A nanobody against an AMP-binding enzyme C-terminal domain

The surface this nanobody covers is a helix bearing charged and hydrophobic side chains, together with a short strand and neighbouring loops. It belongs to an AMP-binding enzyme C-terminal domain-containing protein from Eubacteriales.

Target sequence: MSIDSTEIHSEVRELEEIISLIQGVSDVVVISVHQSSGDSLLRAFVETEENNGLNAQSIINYCLRKSTRKCAPVSVTFGKIPRTPSGKVARQVLLEQFAVS

Starting nanobody sequence: QVQLVESGGGLVQAGGTLKLSCAASGSISIIDAMAWYRQAPGKQRELVASIRRDDTTDYADSVKGRFTISKDNAENTLYLRMNSLKPEDTAVYYCKAFITSYGDSRSYWGQGTQVTVSS

A model of the two together, with the target as the first chain:
């Protein structure tokens, strides 16, 4: 079954919105990674403030509590989000840097 | 590309009231969420209040019942009304917005406005 692209964009945006409001998060991007099974998985990349105490599981659990469809990213990776001078996410750099497939 | 400018800070006596504003301007398609943060000297920046696109609000326990977050979508402006101010509310208050442009989203921060509450 192919995944509705509109539904995936809505889920990505909702998760980015939710995560962006967590104390200690300075920026976030959520990407959809297509699986060989035909499904898509959501992976979050999070910039944090210094000494914030955040961990991946707490962010995932928060997403499960707050999201409309009880969805969450399957992974949360911490680090600097590569962006172009215009502010767009450099998605190829992000994928290469964090070895996401 | 997007600018957030806070205003309305200042010196106030304990028990007083202030209203902070944060105006967003520039290349804005959608403001997905906005929030107020504050940072007192020697402390980490903490979330004070947030408002989502659907007007769902959330507050830090320390400010519930005293502070009210609101927004004006037509003016892309965020507000924080702060009542019953206490000396521990003294901090630099920062506006944050999560904004979507052309299918990409990003967090933006203001420069901050100082709030000082004297005892």
């Amino acid at each position: 079954m192919s995944i509705d692209s509109t539904e995936i964009h809505s889920e990505v945006r909702e998760l980015e919105e939710i995560i962006s409001l967590i104390q200690g998060v300075s920026d976030v991007v959520v990407i959809s990674v297509h699986q060989s099974s035909g499904d898509s998985l959501l992976r979050a990349f999070v910039e944090t403030e210094e000494n914030n105490g955040l961990n991946a599981q707490s962010i995932i659990n928060y997403c499960l509590r707050k999201s409309t469809r009880k969805c969450a990213p399957v992974s949360v990776t911490f680090g600097k989000i590569p962006r172009t001078p215009s502010g767009k996410v450099a998605r190829q750099v992000l994928l290469e840097q964090f070895a996401v497939s | 590309q997007v600018q957030l400018v806070e205003s309305g800070g200042g010196l106030v006596q304990a028990g007083g009231t202030l209203k902070l504003s944060c105006a967003a301007s520039g290349s804005i398609s959608i403001i997905d969420a906005m929030a107020w943060y504050r940072q007192a000297p020697g402390k980490q920046r903490e979330l004070v209040a947030s408002i989502r696109r659907d007007d769902t609000t959330d507050y830090a326990d320390s400010v519930k019942g005293r502070f009210t977050i609101s927004k004006d979508n037509a003016e892309n402006t965020l507000y924080l009304r702060m009542n019953s101010l206490k000396p521990e509310d003294t901090a630099v208050y920062y506006c944050k917005a999560f904004i979507t442009s052309y299918g990409d989203s990003r967090s933006y921060w203001g420069q901050g406005t100082q709030v000082t509450v004297s005892s």

Numbering runs sequentially along each chain and follows no antibody scheme. All structures are computed, as is every verdict on whether a change strengthens, weakens or preserves binding; nothing is measured.

Initially, the binder's CDR1 and CDR2 meet the target helix around E17 and L21. CDR3 spans the helix, the strand at target S26 to V28 and the loop around target K88, while the framework reaches target Q23 and E49 to N51. Each variant is built on and compared with the template, the best design so far.

With D32N in CDR1, the binder is predicted to bind the target more readily. The aspartate lies against target E17, whereas the asparagine only grazes it. Removing a negative charge beside a glutamate plausibly outweighs the loss of binder S105's hydrogen bond to target E16. This variant becomes the template.

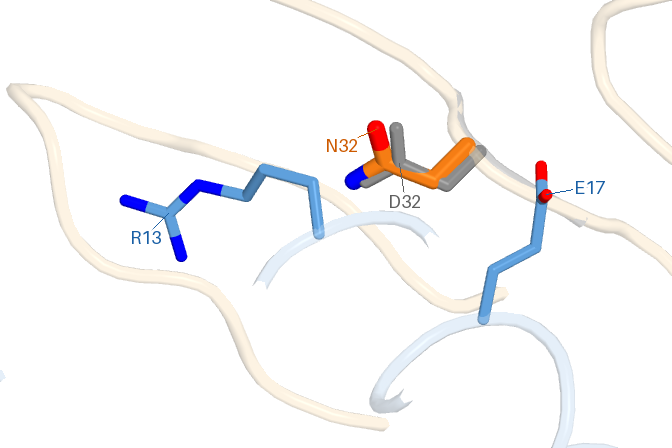
D32N near target R13 and E17, with the old side chain gray, the new one orange and target residues blue. Throughout, dashed lines are the polar contacts of just the one model drawn; the discussion ignores those that don't recur across predictions.

The binder with D104G in CDR3 is a weaker predicted hit than the template. The aspartate rests against target K88, while glycine merely brushes target R83, S86 and G87. Binder R52 also loses its salt bridge to target E17, and two hydrogen bonds disappear elsewhere, suggesting that this side chain helps position the whole binder.

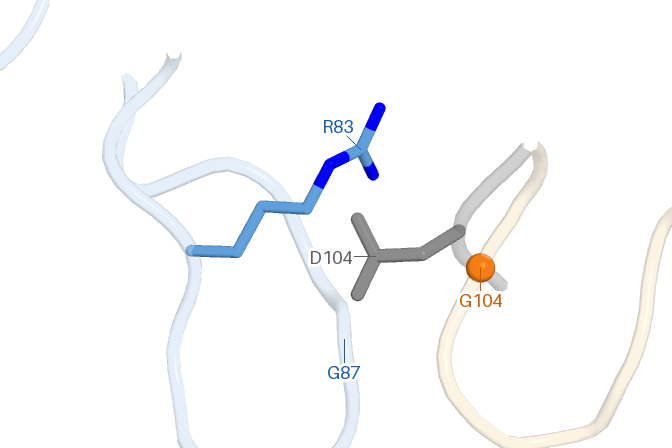
D104G near target R83 and G87, with the old binder laid onto the new pose.

Combining A35T, F98D, Y102I and D104E produces much looser predicted binding than the template. No reliable bound arrangement emerges. Binder F98 had covered target E16, E17, S20 and V28, so an aspartate there may be repelled by the glutamates, although no single change can be blamed.

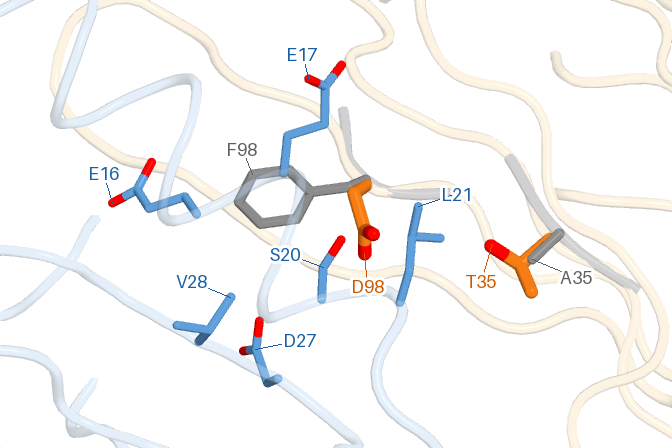
F98D and A35T laid onto the template's pose, near target E16, E17, S20, L21, D27 and V28.

For the variant with S50Y, F98V, G103I and D104R, the modelled interface binds far worse. The binder cannot be placed with confidence. Tyrosine at CDR2 position 50 could crowd target L21, and arginine at 104 could repel target K88, but these effects are not separated.

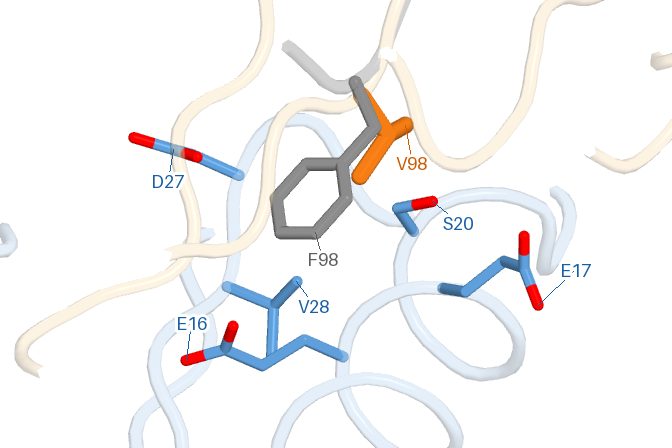
F98V laid onto the template's pose, near target E16, E17, S20, D27 and V28.

Given I30Y, R53D, D104N and S105R, the binder is expected to bind about as before. Binder R105 forms a salt bridge with target E16 but approaches the like-charged target R13, and binder D53 brings negative charge near target E17. Gains and penalties may cancel. Binder N104 still lies against target K88, suggesting that a charge is dispensable there. The template stays.

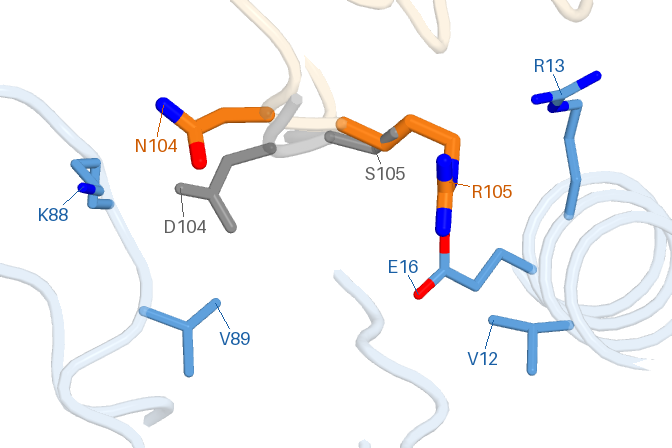
S105R and D104N near target V12, R13, E16, K88 and V89.

The binder with S29D, I30Y, R53S and D58R is a stronger predicted hit. In CDR2, S53 hydrogen-bonds to target E17, which the arginine had bonded through its backbone. In CDR1, Y30 gains contact with target R13, while D29 has no lasting partner. Binder position 58 trades a salt bridge with target K66 for a glancing contact with target Y62. The credit cannot be divided, and all four changes enter the template.

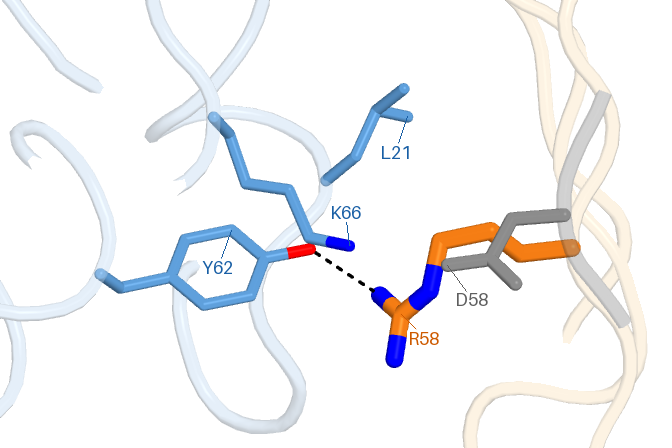
D58R near target L21, Y62 and K66.

Introducing Y30F, N32S, A33P and Y102N produces roughly equivalent predicted binding. Binder F30 still meets target R13, S32 hydrogen-bonds to target E17, and P33 lies against both target E17 and L21. Binder position 102 loses a backbone hydrogen bond to target K88. CDR1 seems tolerant of these changes, but none is kept.

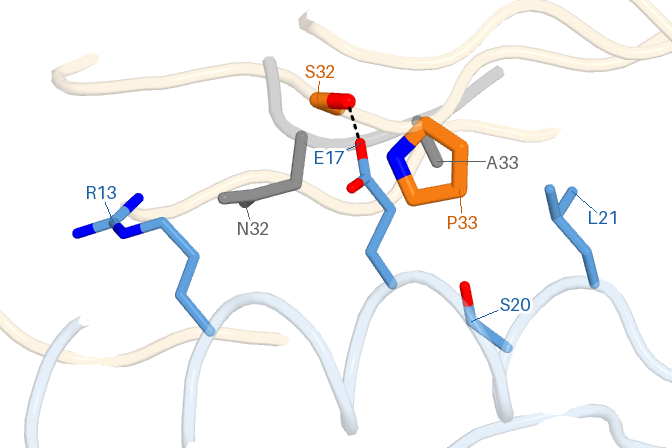
A33P and N32S near target R13, E17, S20 and L21.

For the S50I variant, the interface is predicted to bind far worse. The serine sits against target L21, and with isoleucine no dependable complex is found. A hydrophobic partner might seem suited to leucine, but the space is probably too tight for a larger side chain, which would also fit the earlier tyrosine.

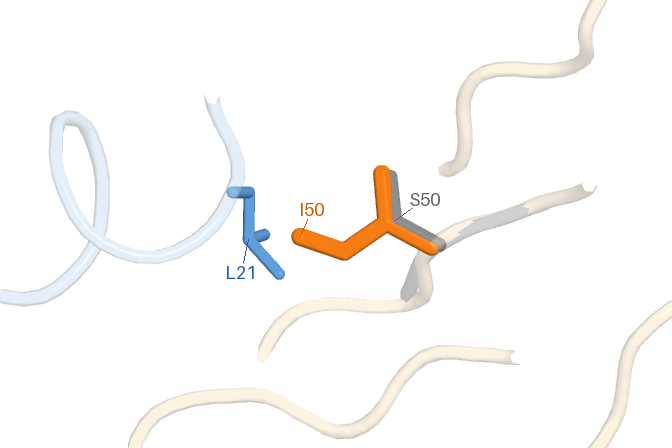
S50I laid onto the template's pose, beside target L21.

Carrying Y30Q, I51F, F98Y and R106I, the binder is predicted to bind much less readily. Although binder Y98 adds a hydrogen bond to target E16, position 30 leaves target R13, and position 106 moves from target R83 to G87. Binder S107 loses its hydrogen bonds to target S26 and D27. CDR3 may have slipped from the strand, though the change responsible is unknown.

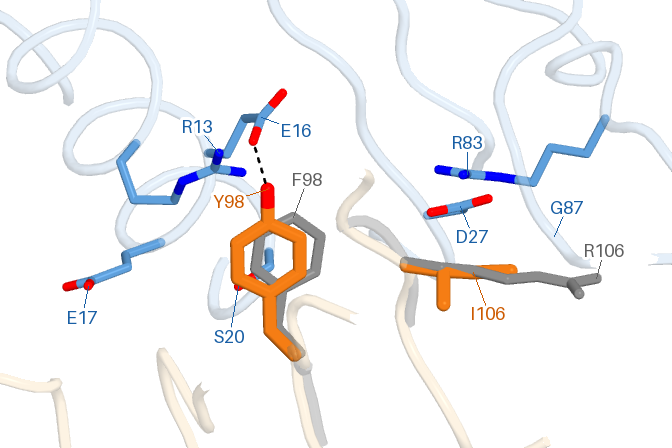
F98Y and R106I near target R13, E16, E17, S20, D27, R83 and G87.

The binder with S107P in CDR3 is a comparable predicted hit to the template. Proline stays against target D27 but gives up the serine's hydrogen bonds to it and to target S26. Those bonds thus appear dispensable, perhaps because proline stiffens the loop in compensation. The serine is retained.

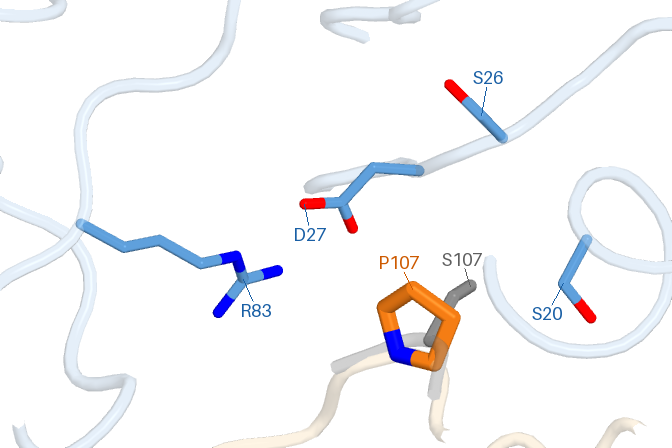
S107P near target S20, S26, D27 and R83.

Together, A35V, R52K, R106Y and S107G produce much looser computed binding. The binder's placement becomes uncertain. Binder R52 had formed salt bridges with target E14 and E17, and the shorter lysine may not span both, although the other changes could equally be responsible.

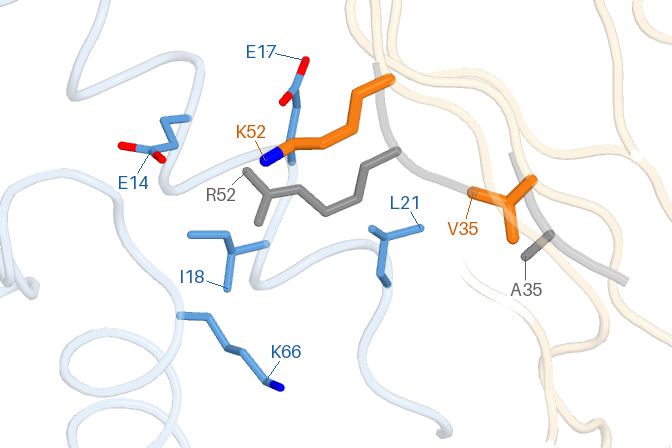
R52K and A35V near target E14, E17, I18, L21 and K66.

For the Y30E variant, the modelled interface binds much as the template does. The tyrosine's contact with target R13 disappears, and glutamate forms no stable pairing despite its complementary charge. That contact probably contributes little. The template keeps its tyrosine.

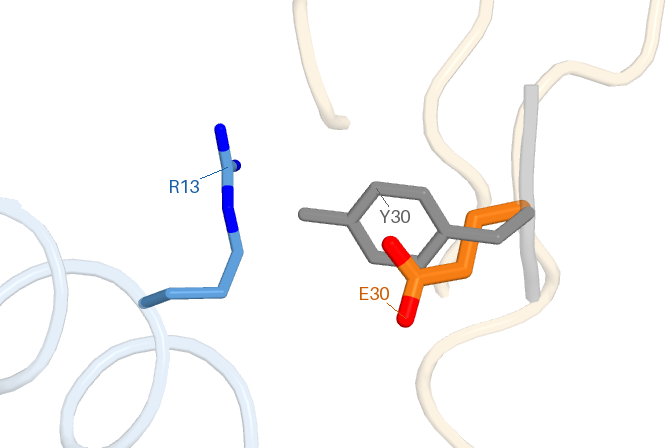
Y30E near target R13.

With R52L in CDR2, the binder is expected to bind far less readily. Arginine pairs with target E14 and E17 while lying against target I18 and L21. Leucine only skims target E17 and L21, so hydrophobicity apparently cannot replace a long, positively charged side chain.

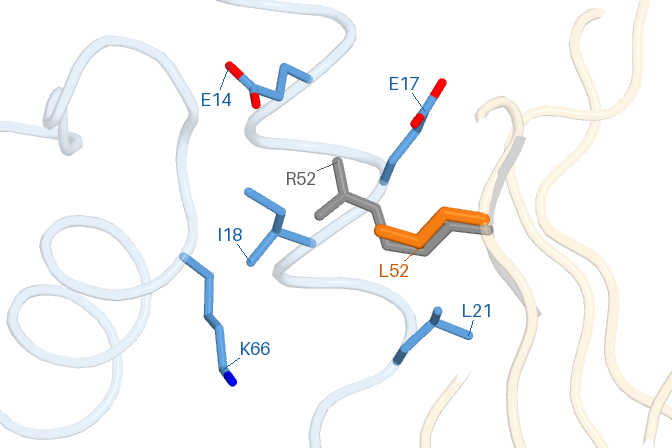
R52L near target E14, E17, I18, L21 and K66.

The binder with Y30D, S50V, F98Y and D104Y is a much weaker predicted hit. No trustworthy binding arrangement is obtained. Valine at 50 may crowd target L21 as isoleucine seems to, but the template's contacts with target K88 and the helix could also be disturbed.

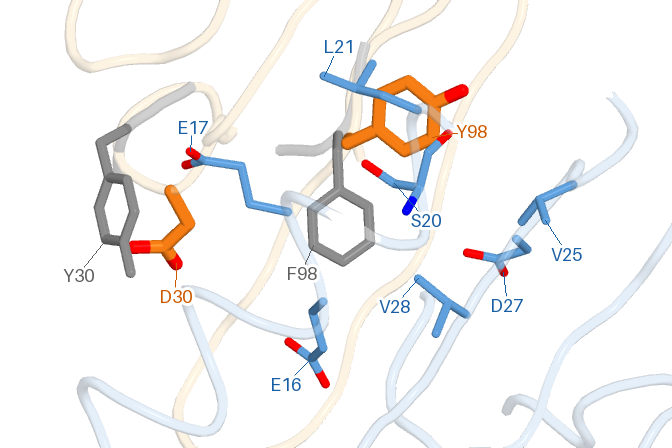
F98Y and Y30D laid onto the template's pose, near target E16, E17, S20, L21, V25, D27 and V28.

R52G, compared with the template, produces looser predicted binding. Both salt bridges vanish, again pointing to the arginine's importance. Binder A33 and F98 gain contact with target E17, which may explain why glycine costs less than leucine.

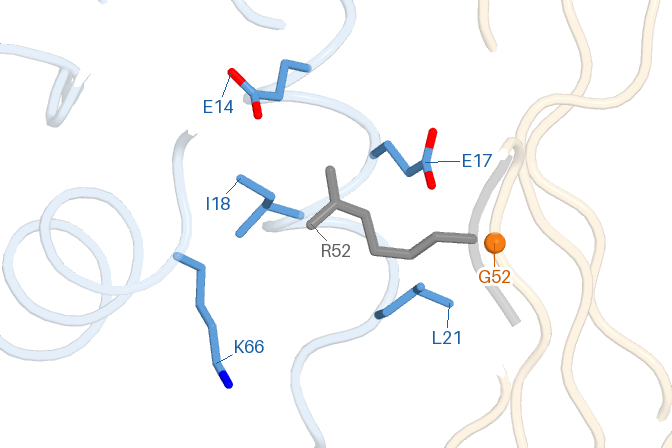
R52G near target E14, E17, I18, L21 and K66.

For the F98L variant, the interface is predicted to bind better. Leucine in CDR3 keeps contact with target E16 and S20, gains E17 and releases V28. Hydrogen bonds appear from binder S105 to target E16, and from binder D104 and W109 to the backbone of target V89 and S26, respectively. The smaller side chain may let the loop settle more closely. The change is kept.

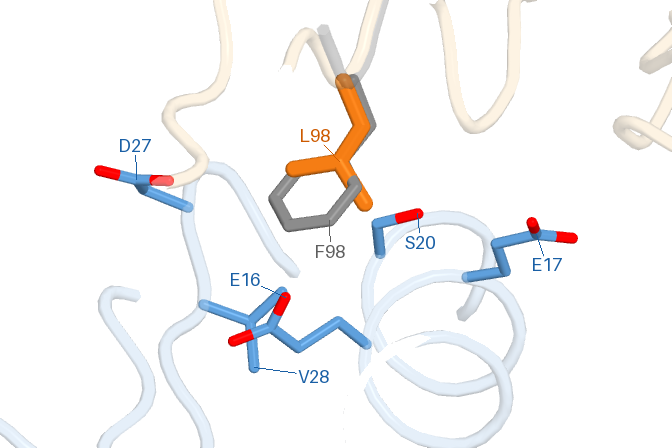
F98L near target E16, E17, S20, D27 and V28.

This variant is the best overall, carrying S29D, I30Y, D32N, R53S, D58R and F98L. Its predicted binding is far better than that of the starting nanobody, although the modelled interface is only moderately certain.

Final nanobody sequence: QVQLVESGGGLVQAGGTLKLSCAASGSIDYINAMAWYRQAPGKQRELVASIRSDDTTRYADSVKGRFTISKDNAENTLYLRMNSLKPEDTAVYYCKALITSYGDSRSYWGQGTQVTVSS

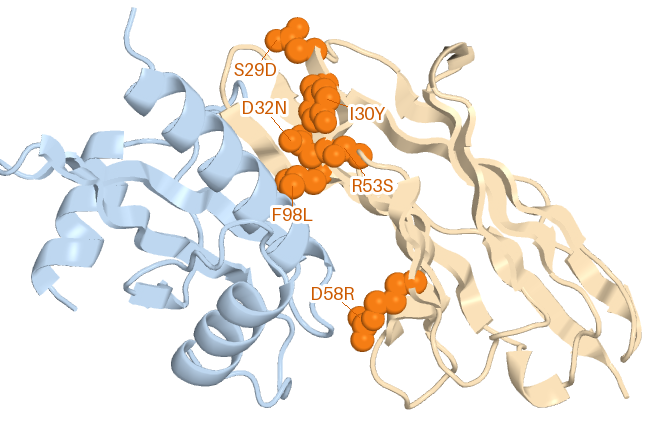
The final complex, with the target pale blue, the binder pale orange and side chains that differ from the start as orange spheres.

The predictions favor a binder fitted to the target helix: arginine at 52 to pair with target E14 and E17, a small serine at 50 against target L21, and leucine at 98 over target E16, E17 and S20. Near target E17 they prefer neutral polar side chains, with asparagine at 32 and, less certainly, serine at 53. Aspartate, or possibly asparagine, suits position 104 beside target K88, while positions 30 and 107 allow more freedom. Binder K96 and the framework residues Q44, R45 and L47 also form hydrogen bonds to the target, but their importance is untested. The predictions argue against added bulk at 50, loss of the arginine at 52, glycine at 104 and negative charge at 32.